Mutating a nanobody against a Brevibacillus helix-turn-helix protein

The target is a helix-turn-helix conjugative transposon-like domain-containing protein from Brevibacillus, possibly one domain of it: MTLIELIKKAKQHDTDAMIKICEKFEPKIRKEIAKAPNHLKEDLRQEIAKNIIEAVYRYDMKSIPDLFEYINSNKKRLG

The starting binder is a nanobody (VHH) of 119 residues: QVQLVESGGGLVQAGGSLRLSCTASGRTSGIIMMAWFRQAPGKEREFLATVIWSGGNTYYMDSVKGRFTISRDKGKNTVYLQMDSLKPEDTAVYYCTALVLGGRMIAYWGQGTQVTVSS

Predicted structure:
Amino acid sequence: MTLIELIKKAKQHDTDAMIKICEKFEPKIRKEIAKAPNHLKEDLRQEIAKNIIEAVYRYDMKSIPDLFEYINSNKKRLG
Amino acid sequence: QVQLVESGGGLVQAGGSLRLSCTASGRTSGIIMMAWFRQAPGKEREFLATVIWSGGNTYYMDSVKGRFTISRDKGKNTVYLQMDSLKPEDTAVYYCTALVLGGRMIAYWGQGTQVTVSS
């Protein structure tokens, strides 16, 4: 199933589709949170997952690369 | 491991109102969103409403928008569904779900609560 097909299903509130989308981003999520202090890693993971979910509902996957850039610049503020 | 317990279902006359609650317990710190679904006999389970847990943004199925309101109380780990202007076609088992991020993301479901709307 393509990412676009998963996004369409997740916009119709298919929870398995939403989980699969987040799993496709997991390698990049892990790479980004590796840069953060250990005590902030869980909070950063949750913030990234929240923003991915909101981007899916807006059908605005173009903002996801910008999301990772934004999160890197604001790591301390998430702690 | 999260457990969800729904309450507030019952029998109500058409045009009436009902408020459902769903309380999460266990390892609840990872809740990302909570939602309500329903399933009528012989039909597929359908989405009703969701709330993003930290920011509070809400999303509704078009057919219930304006009649149903989702809200949450983070302090009680509880999501609510206020249902107004109920119709016989709203008769269903109503399910609460939570999308929880721990080591991985997992969906948890409640056991459901019956709502019956009589004409």

Residues are numbered sequentially along each chain, not by an antibody scheme. All structures and binding outcomes described here are computed, and none has been measured.

The site is mostly helical. From the binder's third complementarity-determining region (CDR3), L99 and M105 cover a hydrophobic patch formed by target M18, I19, C22 and I53. In the same loop, L101 lies against target R45 and Q46, and the backbones of G102 and G103 hydrogen-bond to that arginine. CDR1 places I32 against target Q46 and I53. In CDR2, I52 rests on target K50, E54 and Y57, while N57 hydrogen-bonds to the glutamate and Y59 leans on the tyrosine. Framework residue F47 meets H13 in a target loop.

Each design is made from, and compared with, the best design so far, called the parent. Mutations are always in the binder.

Design 1. T50I, in CDR2, is predicted to destabilize the complex strongly. The original threonine only grazes target H13 and Y57, and with isoleucine the binder cannot be placed reliably. A larger, wholly nonpolar side chain may fit poorly beside these rings, though there are no dependable new contacts to examine. The starting design remains the parent.

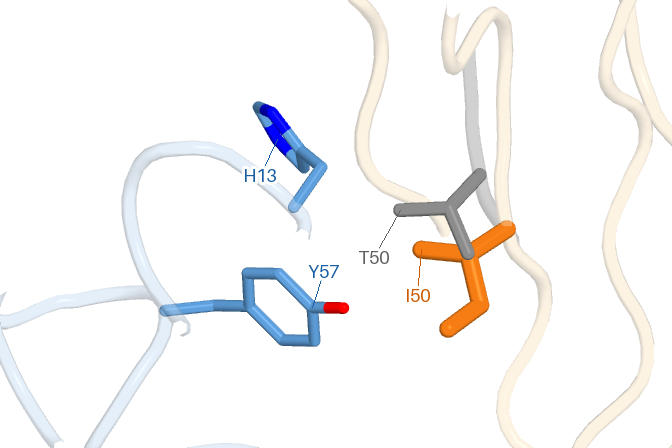
T50I beside target H13 and Y57, with the old side chain in gray, the new one in orange and target residues in blue. Only one of the repeated predictions is pictured each time, with dashes for its possible hydrogen bonds; the text counts only contacts that most of the models share.

Design 2. S29T+M105F leaves predicted stability about the same and is not kept. In CDR1, threonine brushes target Q46 just as serine does. In CDR3, methionine lies against target I19, C22 and I53, whereas phenylalanine meets C22 and A49. Binder M33 gains packing with target I53, but L99 loses it with target M18, and L101 with target Q46. The gains and losses may roughly cancel.

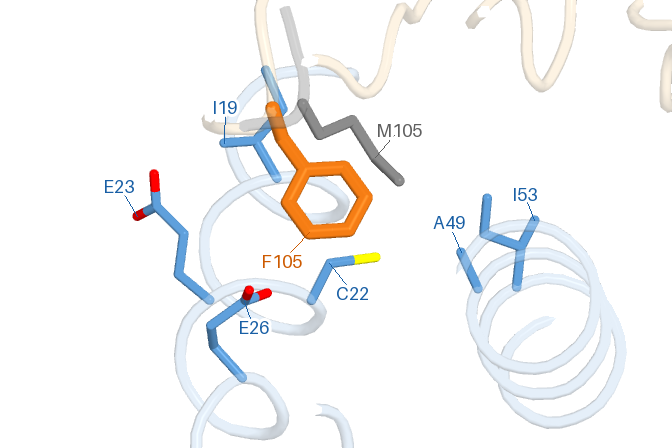
M105F among target I19, C22, A49 and I53.

Design 3. I32F+G103D is predicted to destabilize the complex. In the parent, I32 sits against target Q46 and I53, and the G103 backbone bonds to target R45. The mutant yields no trustworthy bound arrangement, so the effect of an aromatic ring in CDR1 cannot be separated from that of a charge in CDR3.

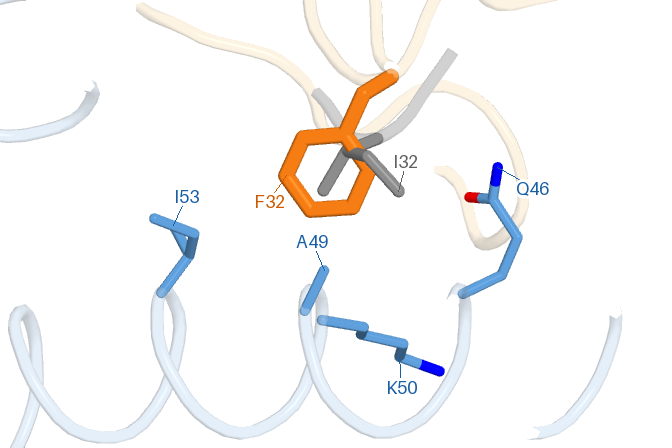
I32F with target Q46, A49, K50 and I53.

Design 4. With G30E+A107M, the prediction is a destabilized complex. G30 in CDR1 makes only glancing contact with target Q46, as does A107 in CDR3 with target T15 and I19. Once both are enlarged, the binder's position becomes uncertain. Crowding or the loss of glycine's flexibility could be responsible, but neither mutation is tested alone.

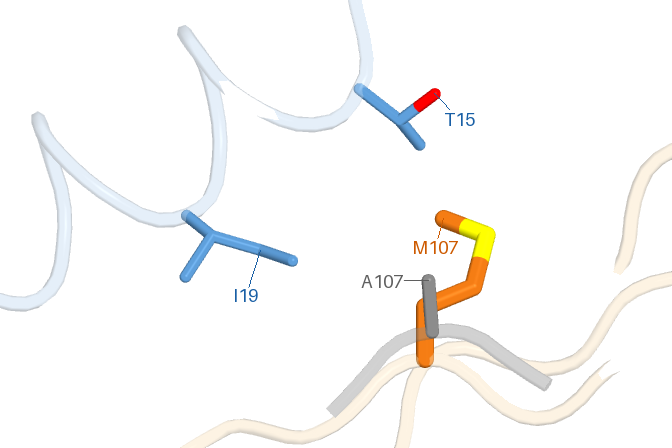
A107M near target T15 and I19.

Design 5. G103D+I106T, both in CDR3, is predicted to stabilize the complex. Aspartate retains the backbone hydrogen bond that glycine makes to target R45, and threonine skims target I19 as lightly as isoleucine does. The contacts therefore do not explain the gain. A negative charge near arginine might help, as might a more polar residue at a lightly engaged position, but neither can be credited separately. This design becomes the parent.

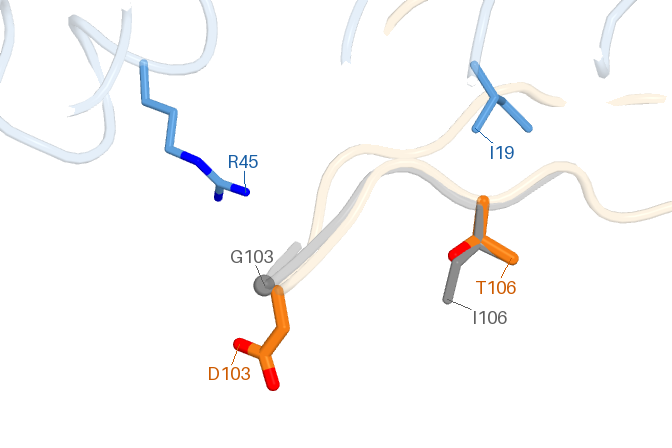
G103D+I106T with target I19 and R45.

Design 6. G55D, in CDR2, makes no appreciable difference to predicted stability. Glycine has no persistent contact with the target. Aspartate forms a salt bridge with target K50 but also comes close to the like charge of target E54, so repulsion plausibly offsets attraction. A new charge has to be judged against all its neighbors. The mutation is not carried forward.

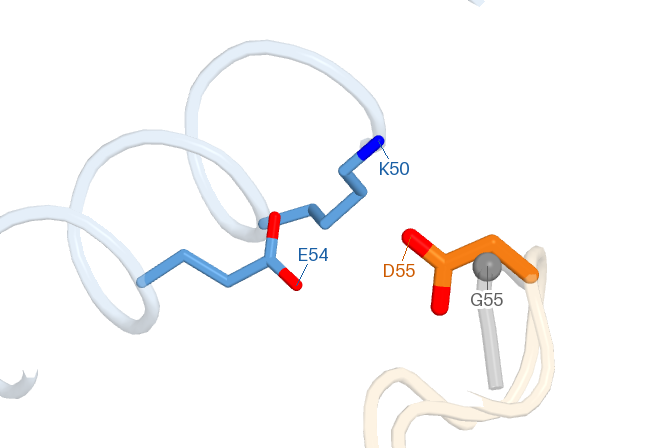
G55D beside target K50 and E54.

Design 7. M33P, in CDR1, is predicted to stabilize the complex strongly. Proline, like methionine, makes only slight contact with target I53 and Y57, and the changes appear elsewhere. Binder I32 now packs against target A49, T50 hydrogen-bonds to target H13, and Y59 hydrogen-bonds to target E54. Because its ring restricts the backbone, proline may hold the loop in a shape that seats the surrounding residues better. The new parent carries M33P+G103D+I106T.

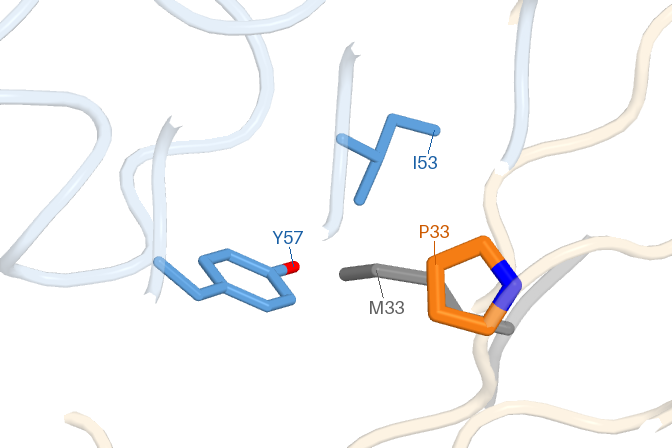
M33P with target I53 and Y57.

Design 8. For L101F+G102D, a large destabilization is predicted. Phenylalanine keeps leucine's backbone hydrogen bond to target Q46 and its contact with target R45, while its other packing shifts from Q46 to A49. Aspartate loses the backbone bond that G102 makes to target R45. Binder P33 gains packing with target I53, but Y59 loses its bond to target E54. Glycine may permit a turn that aspartate disfavors, although either mutation could cause the decline.

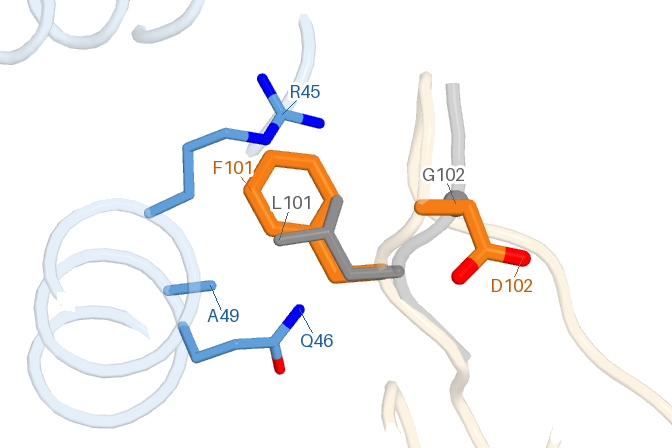
L101F+G102D against target R45, Q46 and A49.

Design 9. M105L+A107P is predicted to destabilize the complex severely. Leucine lies against target M18 and I53 instead of methionine's partners, I19 and C22, and proline presses on target T15, which alanine hardly reaches. Binder N57 and Y59 both lose their bonds to target E54, and L99 loses its packing with target M18. These CDR3 mutations seem to shift the binder enough to disturb CDR2, though their individual shares are unknown.

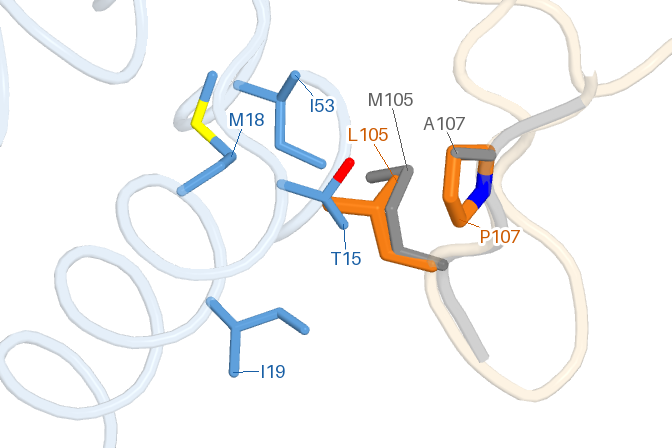
M105L+A107P with target T15, M18, I19 and I53, the old binder superimposed on the new pose.

Design 10. T50L is predicted to destabilize the complex. Leucine preserves threonine's packing against target Y57 but has no hydroxyl to bond with target H13. The losses spread to framework F37 against target H13, L99 against target T15, and the bond from Y59 to target E54. As with isoleucine in design 1, a larger nonpolar residue appears ill suited to this spot.

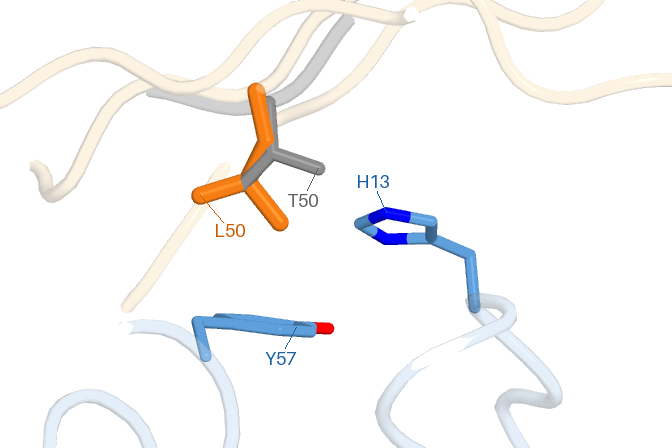
T50L next to target H13 and Y57.

Design 11. M105W destabilizes the complex in the prediction. Tryptophan retains methionine's contacts with target I19 and C22, extends to target A49 and I53, and hydrogen-bonds to target E26. However, binder L99 no longer packs against target T15, nor L101 against target Q46. The bulky ring may make its contacts at the expense of the rest of CDR3, so a richer set of contacts at one position need not improve the whole interface.

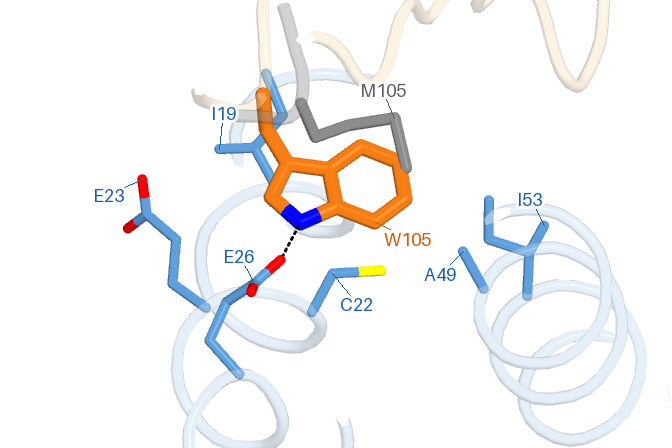
M105W among target I19, C22, E26, A49 and I53.

Design 12. The predicted effect of L99Q is to destabilize the complex. Leucine spans target T15, M18 and I19, while glutamine gives up I19. Binder P33 and W109 gain packing with target I53 and T15 respectively, but the hydrogen bonds from T50 to target H13 and from the L101 backbone to target Q46 disappear. A polar amide is probably a poor match for this largely nonpolar patch.

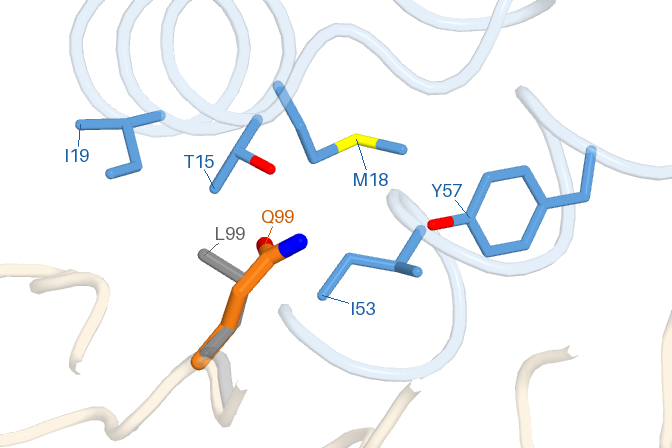
L99Q facing target T15, M18 and I19.

Design 13. I32P is predicted to destabilize the complex greatly. Isoleucine nestles against target A49, K50 and I53, whereas proline has no lasting target contact. Binder I31 and P33 pick up contacts with target K50, and I52 with target I53, yet T50 loses its bond to target H13 and L99 its packing with target T15 and M18. Proline is favored one position along, but here it removes a side chain that appears to anchor CDR1.

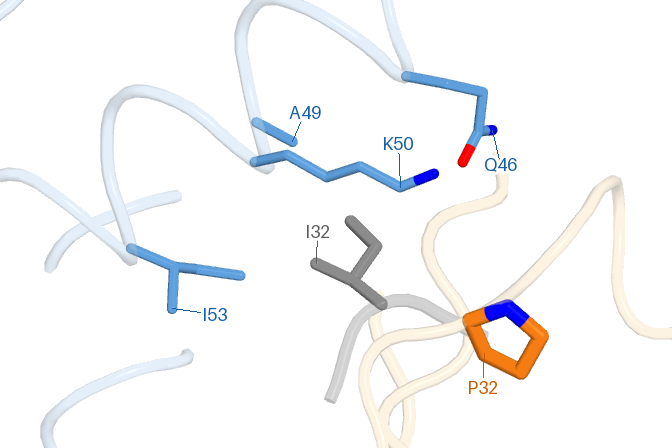
I32P alongside target Q46, A49, K50 and I53.

Design 14. I32T brings a large predicted destabilization. Threonine still lies against target K50 and I53 but no longer against A49. Although binder P33 gains packing with target I53, the bonds from T50 to target H13 and from Y59 to target E54 are lost. Threonine shares isoleucine's branching while being shorter and polar, which suggests that nonpolar reach matters here.

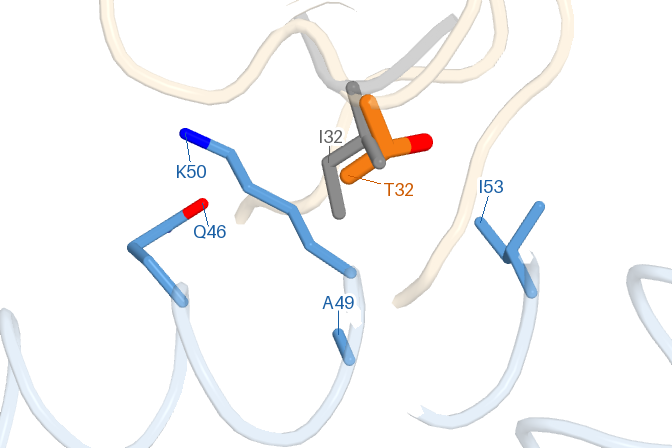
I32T set against target Q46, A49, K50 and I53.

Design 15. With T50S, predicted stability is essentially unchanged, and the parent is retained. Threonine bonds to target H13 and packs against target Y57, while serine only brushes both. The hydrogen bond therefore seems dispensable in itself. Taken with the isoleucine and leucine results, this suggests that being small and polar matters more here than any particular contact.

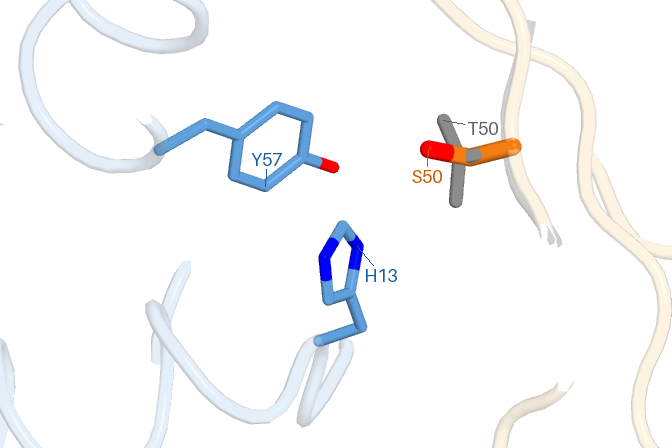
T50S near target H13 and Y57.

Design 16. N57Q+M105V is predicted to destabilize the complex sharply. The longer glutamine fails to keep asparagine's hydrogen bond to target E54, and the shorter valine retains target C22 but not I19. Binder F37 and L101 gain packing with target T15 and A49 respectively, while T50 and Y59 lose their bonds to target H13 and E54, and L99 its packing with target T15. A mismatch in length at either position could account for the result.

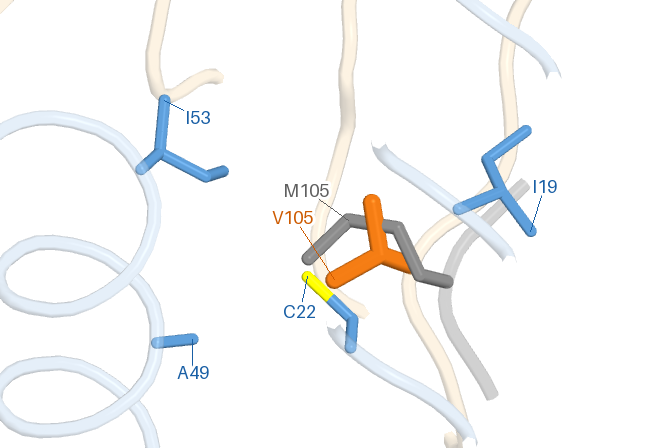
M105V with target I19, C22, A49 and I53.

Design 17. Strong destabilization is predicted for T50L+I52A. Leucine again keeps contact with target Y57 without bonding to target H13. Isoleucine lies across target K50 and E54, whereas alanine scarcely reaches E54, and binder N57 and Y59 both lose their bonds to that glutamate. Because T50L alone costs less in the same parent, I52A probably adds to the damage, perhaps by removing packing that supports those bonds.

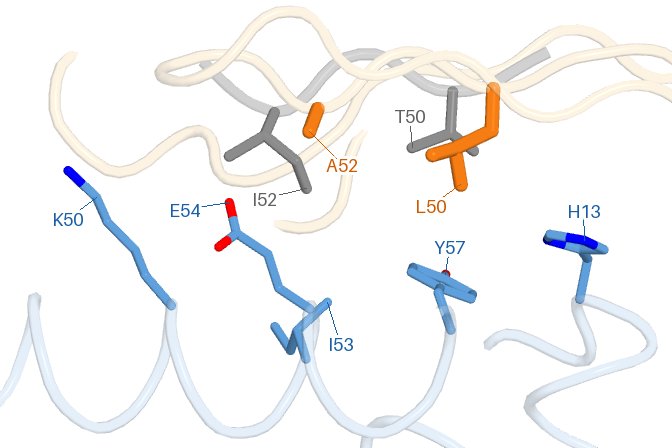
T50L+I52A with target H13, K50, E54 and Y57.

Design 18. I32F is predicted to destabilize the complex strongly. Isoleucine's fit against target A49, K50 and I53 gives way to a model with no reliable binding position. The aromatic ring may be too large or the wrong shape for this helical surface. It may also explain design 3, although that design has a different parent.

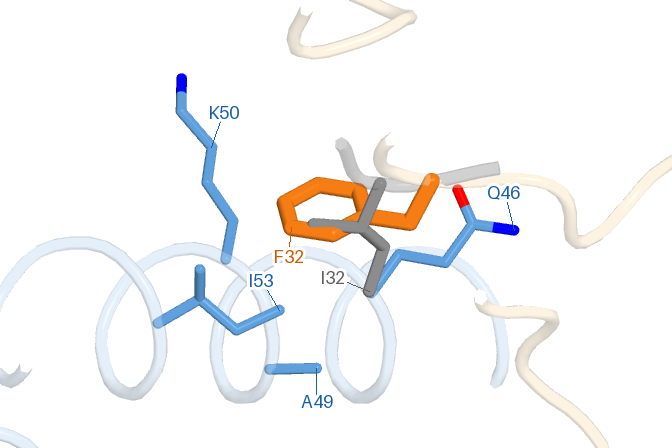
I32F beside target Q46, A49, K50 and I53.

Design 19. S29Y+I32W greatly destabilizes the modelled complex. Tyrosine packs against target E42 and Q46, where serine only grazes Q46. Tryptophan keeps isoleucine's contacts with target A49 and K50 but trades I53 for Q46. Binder P33 takes up target I53, yet F37 loses its packing with target H13, and T50 loses both its bond to that histidine and its packing with target Y57. Added bulk in CDR1 may tilt the binder, though neither ring is tested alone.

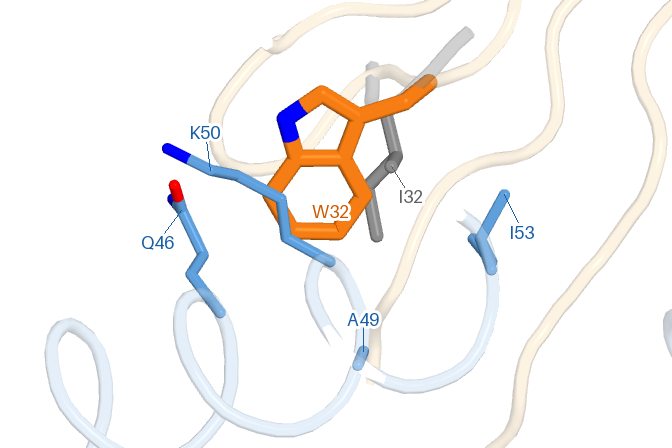
I32W among target Q46, A49, K50 and I53.

The best design overall is design 7, which carries M33P+G103D+I106T and is predicted, with a confidently modelled interface, to form a far more stable complex than the starting nanobody. Its sequence is: QVQLVESGGGLVQAGGSLRLSCTASGRTSGIIPMAWFRQAPGKEREFLATVIWSGGNTYYMDSVKGRFTISRDKGKNTVYLQMDSLKPEDTAVYYCTALVLGDRMTAYWGQGTQVTVSS

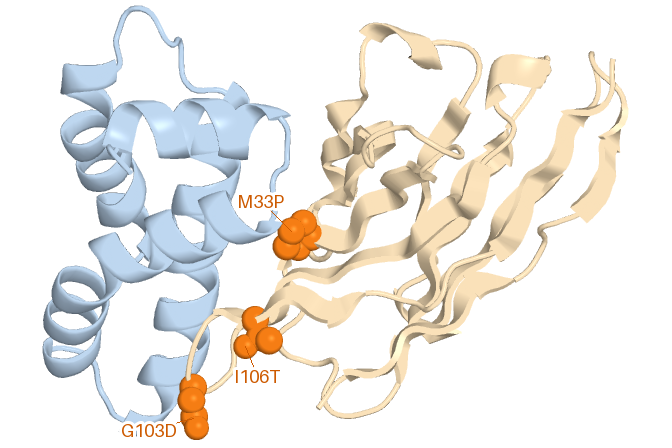
The whole final complex, with the target in pale blue, the binder in pale orange and the side chains of M33P+G103D+I106T as orange spheres.

Against this target, the predictions favor medium-sized nonpolar side chains at the main packing positions: I32 against target A49, K50 and I53, I52 against target K50 and E54, L99 against target T15, M18 and I19, and M105 against target I19 and C22. Polar contacts surround them. Binder N57 and Y59 bond to target E54, with Y59 also bonding to target R58, and the backbone from L101 to D103 engages target R45 and Q46. Framework F37 and F47 rest on target H13, beside which binder position 50 does best with a small polar residue, threonine or serine. The predictions also favor proline at binder position 33, probably for loop shape, and D103 with T106 as a pair.

They disfavor every replacement tried for binder I32, larger nonpolar residues at 50, glutamine at 99, tryptophan at 105 and probably truncation at 52. The evidence against changing binder N57, L101, G102 or A107, or shortening M105, comes only from paired mutations. In general, the predictions favor preserving the existing packing and the bonds to target E54 over adding bulk to reach new contacts.